Fitting an antibody to a Kyrpidia FeS cluster biogenesis protein

This site, on an FeS cluster biogenesis domain-containing protein from Kyrpidia, sets an acidic stretch beside hydrophobic side chains from a helix and neighbouring strands. A binder has to cover the greasy surface without leaving charges or backbone groups stripped of water and unpaired. The structures here are computed rather than measured, and so is each effect, which comes from comparing predicted interfaces.

The target sequence: MTVSPEARRYILDLARAEERPWHGVRLQVIPGCGGLRFILSLDDPRPGDTEITASELTILADPFSATFLDELVVDYSAEEDDLTFRHPDSFGSSC

The starting antibody Fv: VH: QVQLQESGGDLVKPGGSLRLSCAASGFEISYDAMNWVRQAPGKGLEWLSSISRYGTSTNYADSVKGRFTISRDNAKNSLYLQMNSLRAEDTAVYYCARLRIKRFVRFVDAYWGQGTLVTVSS VL: QSALTQPPSASGSPGQSVTISCTGTSSDVIGSNYVSWYQQHPGKAPKLMIYEVSKRPSGVPDRFSGSKSGNTASLTVSGLQAEDEADYFCSSLLGSLRFVFGGGTKLTVL

Computed backbone of the complex, before any changes:
């Protein structure tokens, strides 16, 4: 899993606005219309999680989502003011 | 405690100009995009404009495009709306807001100011 | 007109349930899963009640629930209380930092 410096900064800036305690950034991969959706949340470890470090971030993933970690690239778009996700398997069929 | 405070609402004549300000406290506006939303008396909410966290992307509703300009000063923790060529239909309460606009992030809250009244009348 | 259509009013008695609809002109408006619901009391700023169709922010009671079917999102208020009398607005993210609001529904508690 690759997280760009700008993506890391963006995630940490948003996470500093949250007052609740958290252990890591959870990556969730959800099948969606036109391919895979990638969602980030703040969470604590759960049974069966994979835990990795990417660009000094603690990343949590369930067994399904963990299968996407090795080739996942997370970047930041200043134009969209949001994260971008790139993965070889992220292109899919139309709905 | 997060607070957004709008200011600069006034009575102006049609064709006039006005600049609204929004001061934030309890969070850094540089962390996220910011928005202006208005509400005419007795009417619904109308989204007007957004600006990205560094000001590199701006968006406008068709009703105000070319007349209104959103800007921000992150060093002052402040958001602005320059309103030109004002019309009677621009009479409304104007809110600054952090809206829930993220597609990939689920740990961002929404915040609204209390609003500032702009009246456009002869 | 508006890309989101709501009934102008709704009513119910204390303890009953009321459902407010929000219909998009196309599936692109409602099908985004970024539908939110706001409550507004007179003279006050809007308050976020529901986001991502059905999620409640911290501090919002579970008697407020949201759902979606096809091109229509719904807000259900169960166990109506007098303080629920307010205006309710749906909203959707259209992408590229653009939003749209529904016209609003005035909820009256009888």

Numbering runs sequentially along each chain. Antibody residues are marked heavy or light, and all others belong to the target.

At the start, heavy CDR-H3 runs along the target's strand at Leu40, with heavy Phe104 and heavy Phe107 resting on hydrophobic side chains. Heavy Lys102, heavy Ala33, heavy Arg53 and light Leu97 gather around Asp81. This design is the initial running best, and each mutant is made from the running best and compared with it.

The first mutant combines heavy K102T with light G95R and scores far below the start. Heavy Lys102, in CDR-H3, had a salt bridge to Asp81 and hydrogen bonds to its backbone and to Tyr10, while light Gly95, in CDR-L3, had no steady contact. The mutant cannot be placed reliably on the target, and the two substitutions cannot be separated.

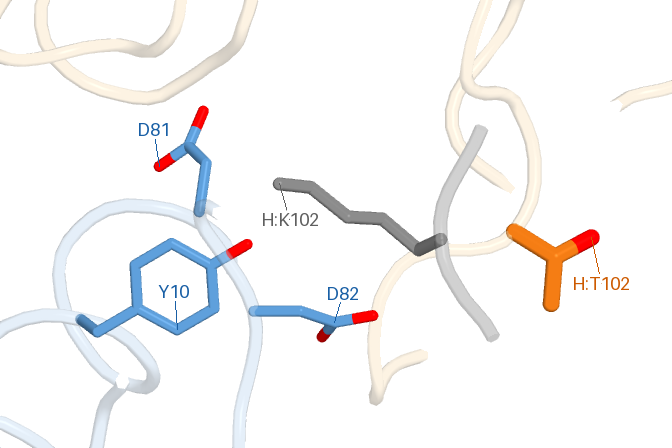
Heavy K102T is overlaid on the earlier pose near Tyr10, Asp81 and Asp82, with the old side chain gray, the new one orange and target residues blue. These views use one predicted model apiece and draw its polar contacts as dashes; the discussion ignores those that don't recur across predictions.

Light L97H is expected to reduce affinity. In CDR-L3, the leucine lay against Asp81, whereas the histidine settles against Glu80. Heavy Arg53 also loses its packing and backbone hydrogen bond with Asp81, so the more polar ring appears to disturb the arrangement around that aspartate.

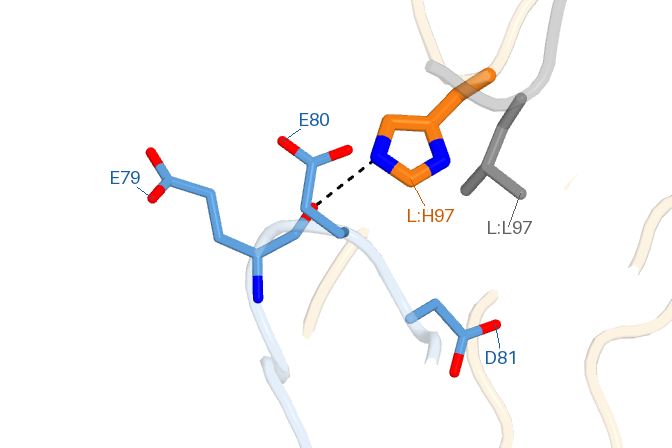
Light L97H is shown with Glu79, Glu80 and Asp81.

Pairing heavy K102T with light Y34F scores about level with the running best, which stays unchanged. The threonine gives up the lysine's bonds to Tyr10 and Asp81, the CDR-L1 ring loses its faint contact with Arg37, and heavy Arg53 loses its salt bridge to Asp13. New contacts may compensate: heavy Tyr54 meets Arg9 and Tyr76, and heavy Arg100 hydrogen-bonds to the Glu80 backbone.

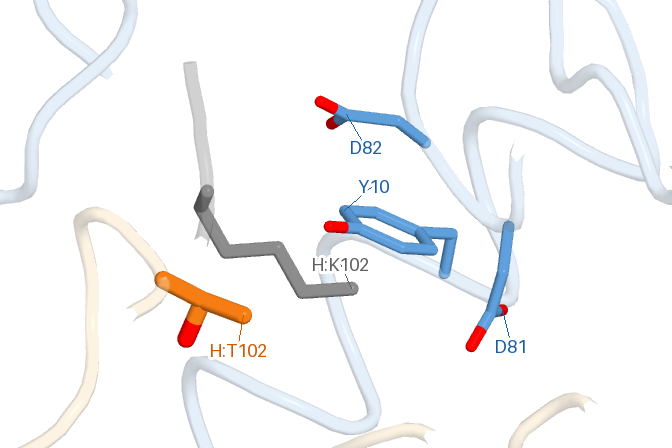
Heavy K102T is shown with Tyr10, Asp81 and Asp82.

With light S96R and light L97V, the design scores below the running best. Arginine might seem suited to an acidic neighbourhood, but it finds no steady partner where serine grazed Glu80, and the shorter valine no longer reaches Asp81. Light Tyr34 gains a hydrogen bond to Arg37, while heavy Phe104 slips off Leu83.

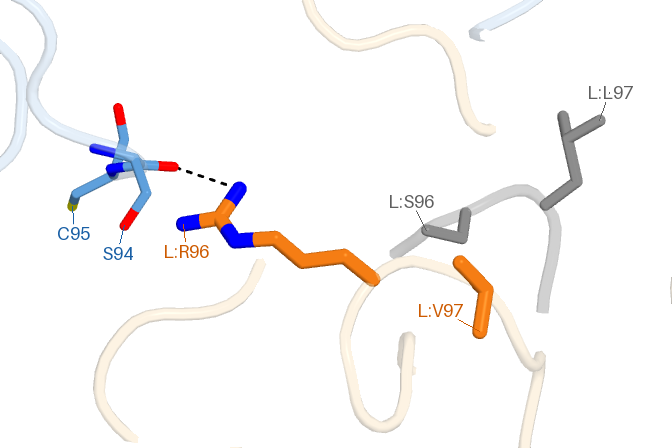
Light S96R and light L97V are shown near the target's Ser94 and Cys95, with the old binder overlaid on the new pose.

Heavy Y54F and light Y34F together are expected to reduce affinity. Each removes a hydroxyl at the rim, where heavy Tyr54 of CDR-H2 brushed Arg9 and Tyr76 and light Tyr34 brushed Arg37. Neither phenylalanine holds a contact, the pose moves, and heavy Val105 leaves Leu14. The hydroxyls may suit these polar edges, though their separate roles are unresolved.

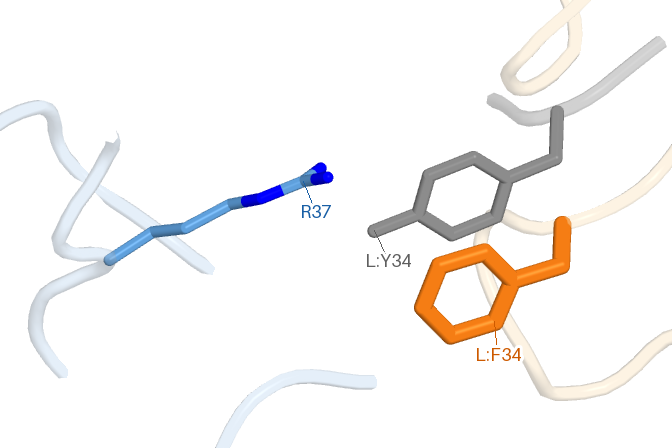
Light Y34F is shown with Arg37.

A mutant carrying heavy D32N and light S96I scores far below the running best. Heavy Asp32, in CDR-H1, rested on Leu14 close to the like charge of Asp81, so neutralising it looks reasonable on paper. The isoleucine puts a greasy branch where serine was near Glu80. No dependable pose emerges, leaving no contacts to explain the drop.

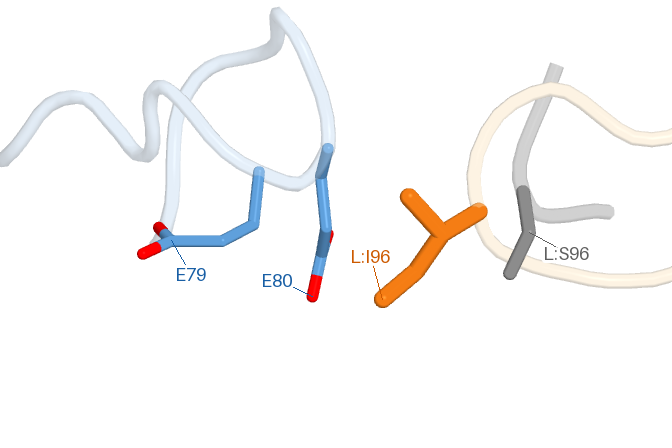
Light S96I is shown with Glu79 and Glu80.

Heavy R103I plus heavy R106T is expected to reduce affinity. Both CDR-H3 arginines bonded through backbone, heavy Arg103 with Asp82 and heavy Arg106 with Leu40, and the latter also lay on Ile39 near the positive Arg37. The isoleucine has no steady contact, the threonine touches Glu18 instead, and heavy Phe104 and heavy Val105 lose Leu83 and Leu14, respectively. These beta-branched residues may reshape the loop, outweighing any relief of charge repulsion.

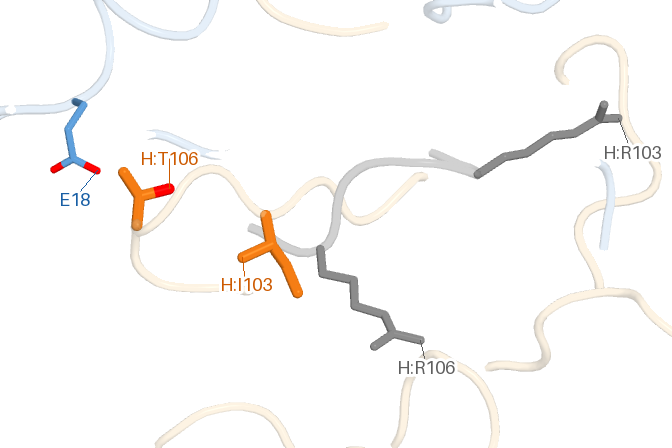
Heavy R106T and heavy R103I are shown with Glu18, with the old binder overlaid on the new pose.

Heavy F104N with heavy F107L scores far above the start and becomes the running best. The asparagine keeps the phenylalanine's backbone pairing with Leu40 and its packing on Asp82, Leu83 and Phe85, and adds hydrogen bonds involving backbone at Asp82 and Leu83. The leucine retains Leu14 and Leu42 but gives up Ala15, Leu40 and Ser41.

Nearby, heavy Arg103 gains a backbone hydrogen bond with Arg37, heavy Val105 meets Leu83, and light Tyr34 hydrogen-bonds to Arg37. Smaller side chains may let the loop seat more closely and satisfy polar groups along the strands, although the credit belongs to the pair.

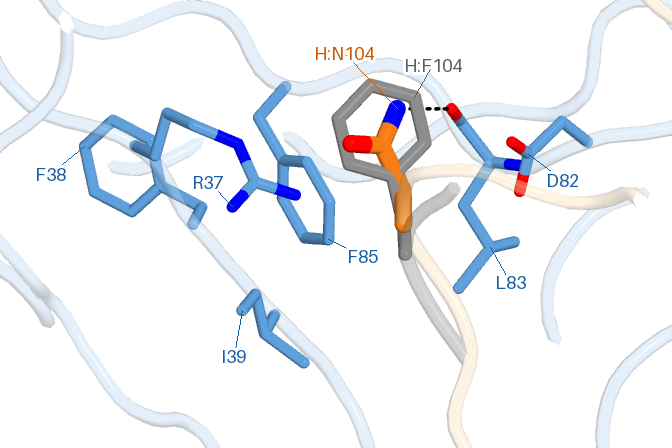
Heavy F104N is shown with Arg37, Phe38, Ile39, Asp82, Leu83 and Phe85.

Combining heavy K102L and light S96N is expected to reduce affinity sharply. Leucine cannot supply the lysine's charge or hydrogen bonds at Asp81, and it only grazes Tyr10. Heavy Arg53 switches its salt bridge from Asp13 to Asp81, perhaps filling the vacancy. The asparagine, meanwhile, lies against Glu79 and makes a backbone hydrogen bond with Glu80.

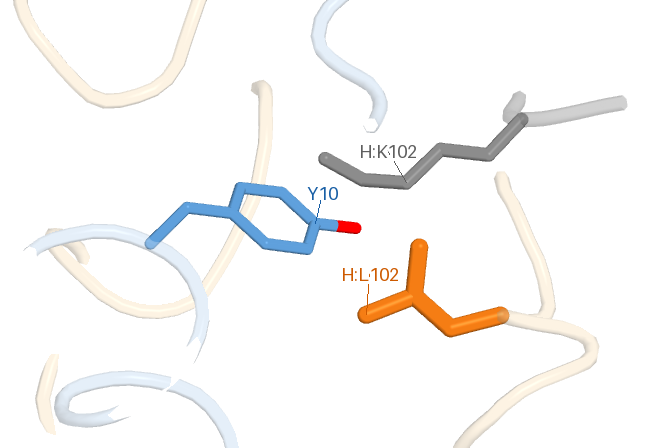
Heavy K102L is shown with Tyr10, with the old binder overlaid on the new pose.

Heavy A33G together with light L97S scores below the running best. In CDR-H1, glycine keeps the alanine's backbone hydrogen bond to Asp81, but the serine loses the leucine's packing on Glu80 and Asp81. That missing cover is the visible cost, though a more flexible CDR-H1 could also contribute.

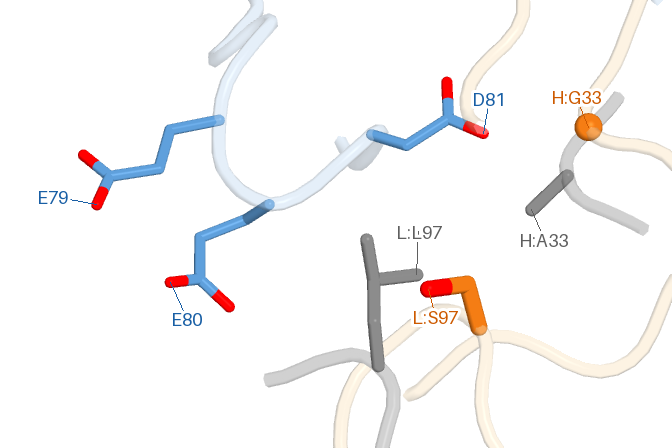
Light L97S and heavy A33G are shown with Glu79, Glu80 and Asp81.

Heavy R53S and heavy R103S, taken together, are expected to reduce affinity. In CDR-H2, heavy Ser53 hydrogen-bonds to Asp81 but lacks the arginine's reach to Tyr10 and its salt bridge to Asp13. Heavy Ser103 loses the backbone bonds with Arg37 and Asp82. The binder shifts, bringing heavy Tyr54 onto the helix while breaking the heavy Lys102 salt bridge and the pairing of heavy Asn104 with Leu40.

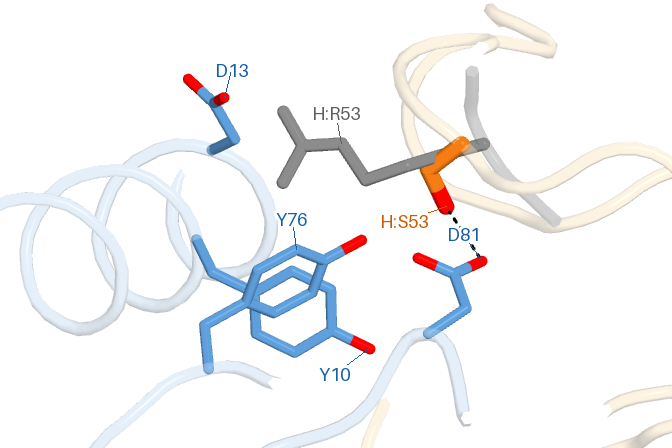
Heavy R53S is shown with Tyr10, Asp13, Tyr76 and Asp81.

On its own, heavy R103N scores far below the running best, and the complex no longer has a trustworthy pose. The arginine's hydrogen bonds with Arg37 and Asp82 involved backbone, which might suggest that its side chain is dispensable. Yet isoleucine and serine lost such bonding too, so arginine may help hold the loop in position.

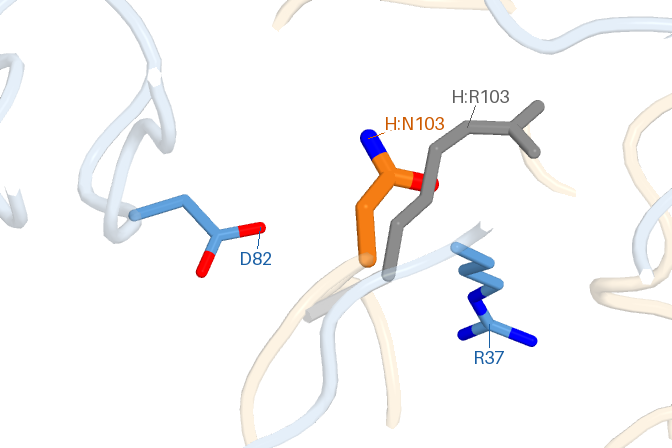
Heavy R103N is shown with Arg37 and Asp82.

Light S96N alone is expected to enhance affinity, and it is carried forward into the running best. Like the serine, the asparagine only skims Glu80. The new contact is elsewhere, a hydrogen bond from heavy Asn104 to Arg37, so the benefit may be indirect. This result also points to heavy K102L as the likely burden in the earlier pairing.

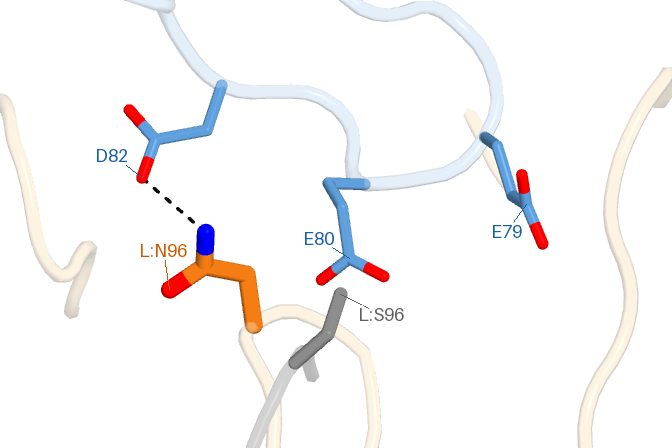
Light S96N is shown with Glu79, Glu80 and Asp82.

Heavy S52G leaves the design scoring about the same and is not kept. This CDR-H2 serine only brushed Ala78 and Asp81, and glycine still brushes Asp81, while heavy Tyr54 gains packing on Tyr76. The serine side chain seems to contribute little.

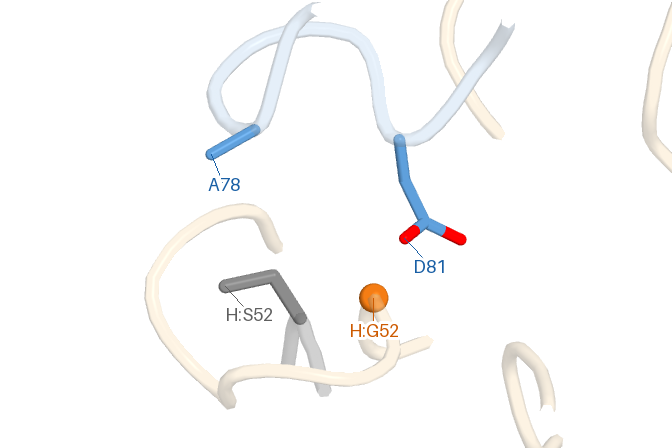
Heavy S52G is shown with Ala78 and Asp81.

Swapping a methyl for a hydroxyl, heavy V105T is expected to reduce affinity. The valine sat on Leu83, whereas threonine lies against Tyr10 and Leu14 and hydrogen-bonds to Tyr10 and Asp82. In exchange, heavy Lys102 loses its bond to Tyr10 and heavy Asn104 its bond to Arg37. The hydroxyl appears to compete with an existing network while sacrificing a hydrophobic contact.

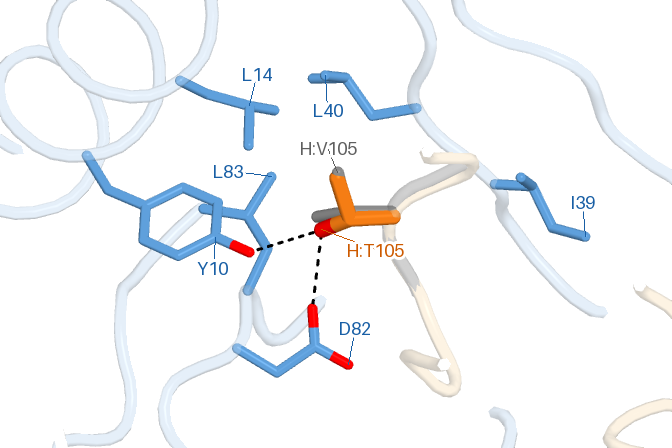
Heavy V105T is shown with Tyr10, Leu14, Ile39, Leu40, Asp82 and Leu83.

By itself, heavy K102T scores far below the running best. The short, neutral threonine keeps none of the lysine's contacts with Tyr10, Asp81 and Asp82. The pose moves, taking heavy Tyr31 off Arg16 and heavy Arg53 out of its packing on Asp13. Heavy Tyr54 and heavy Arg100 pick up contacts, much as they did when this substitution was tolerated alongside light Y34F. The lysine's value therefore seems to depend on its surroundings, and the contacts do not fully explain the difference.

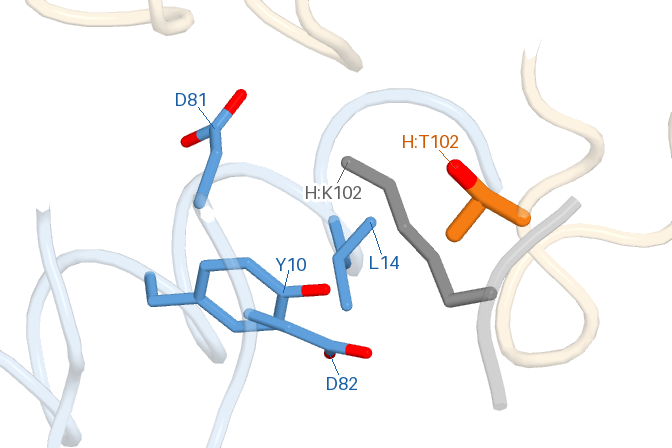
Heavy K102T is shown with Tyr10, Leu14, Asp81 and Asp82.

The overall best carries heavy F104N, heavy F107L and light S96N. It scores far above the start, and its interface is predicted with confidence.

The final sequence: VH: QVQLQESGGDLVKPGGSLRLSCAASGFEISYDAMNWVRQAPGKGLEWLSSISRYGTSTNYADSVKGRFTISRDNAKNSLYLQMNSLRAEDTAVYYCARLRIKRNVRLVDAYWGQGTLVTVSS VL: QSALTQPPSASGSPGQSVTISCTGTSSDVIGSNYVSWYQQHPGKAPKLMIYEVSKRPSGVPDRFSGSKSGNTASLTVSGLQAEDEADYFCSSLLGNLRFVFGGGTKLTVL

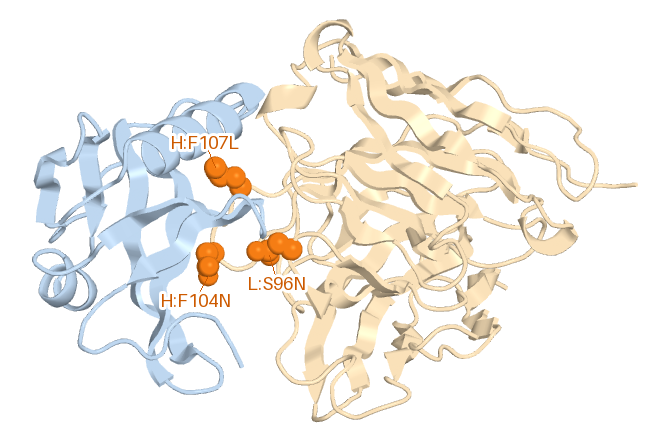
The final complex is shown with the target pale blue, the binder pale orange and the side chains that differ from the start as orange spheres.

The predictions favor a CDR-H3 that pairs backbone with Leu40 through heavy positions 104 and 106, with arginine retained at heavy 103. They prefer the combination of a small amide at heavy 104, bonding to Arg37, Asp82 and Leu83, and a leucine at heavy 107, covering Leu14 and Leu42. Heavy 105 does better as a nonpolar valine against Leu83.

Around the acidic residues, the predictions favor a long, positive lysine at heavy 102 bridging Tyr10 and Asp81, leucine at light 97 over Glu80 and Asp81, and asparagine at light 96. Less directly, they support heavy Arg53 facing Asp13, and heavy Tyr54 and light Tyr34 bonding to Arg9 and Arg37. They discourage neutral replacements for heavy Lys102 or heavy Arg103, smaller or more polar residues at light 97, and added hydrogen bonds that displace those already in place.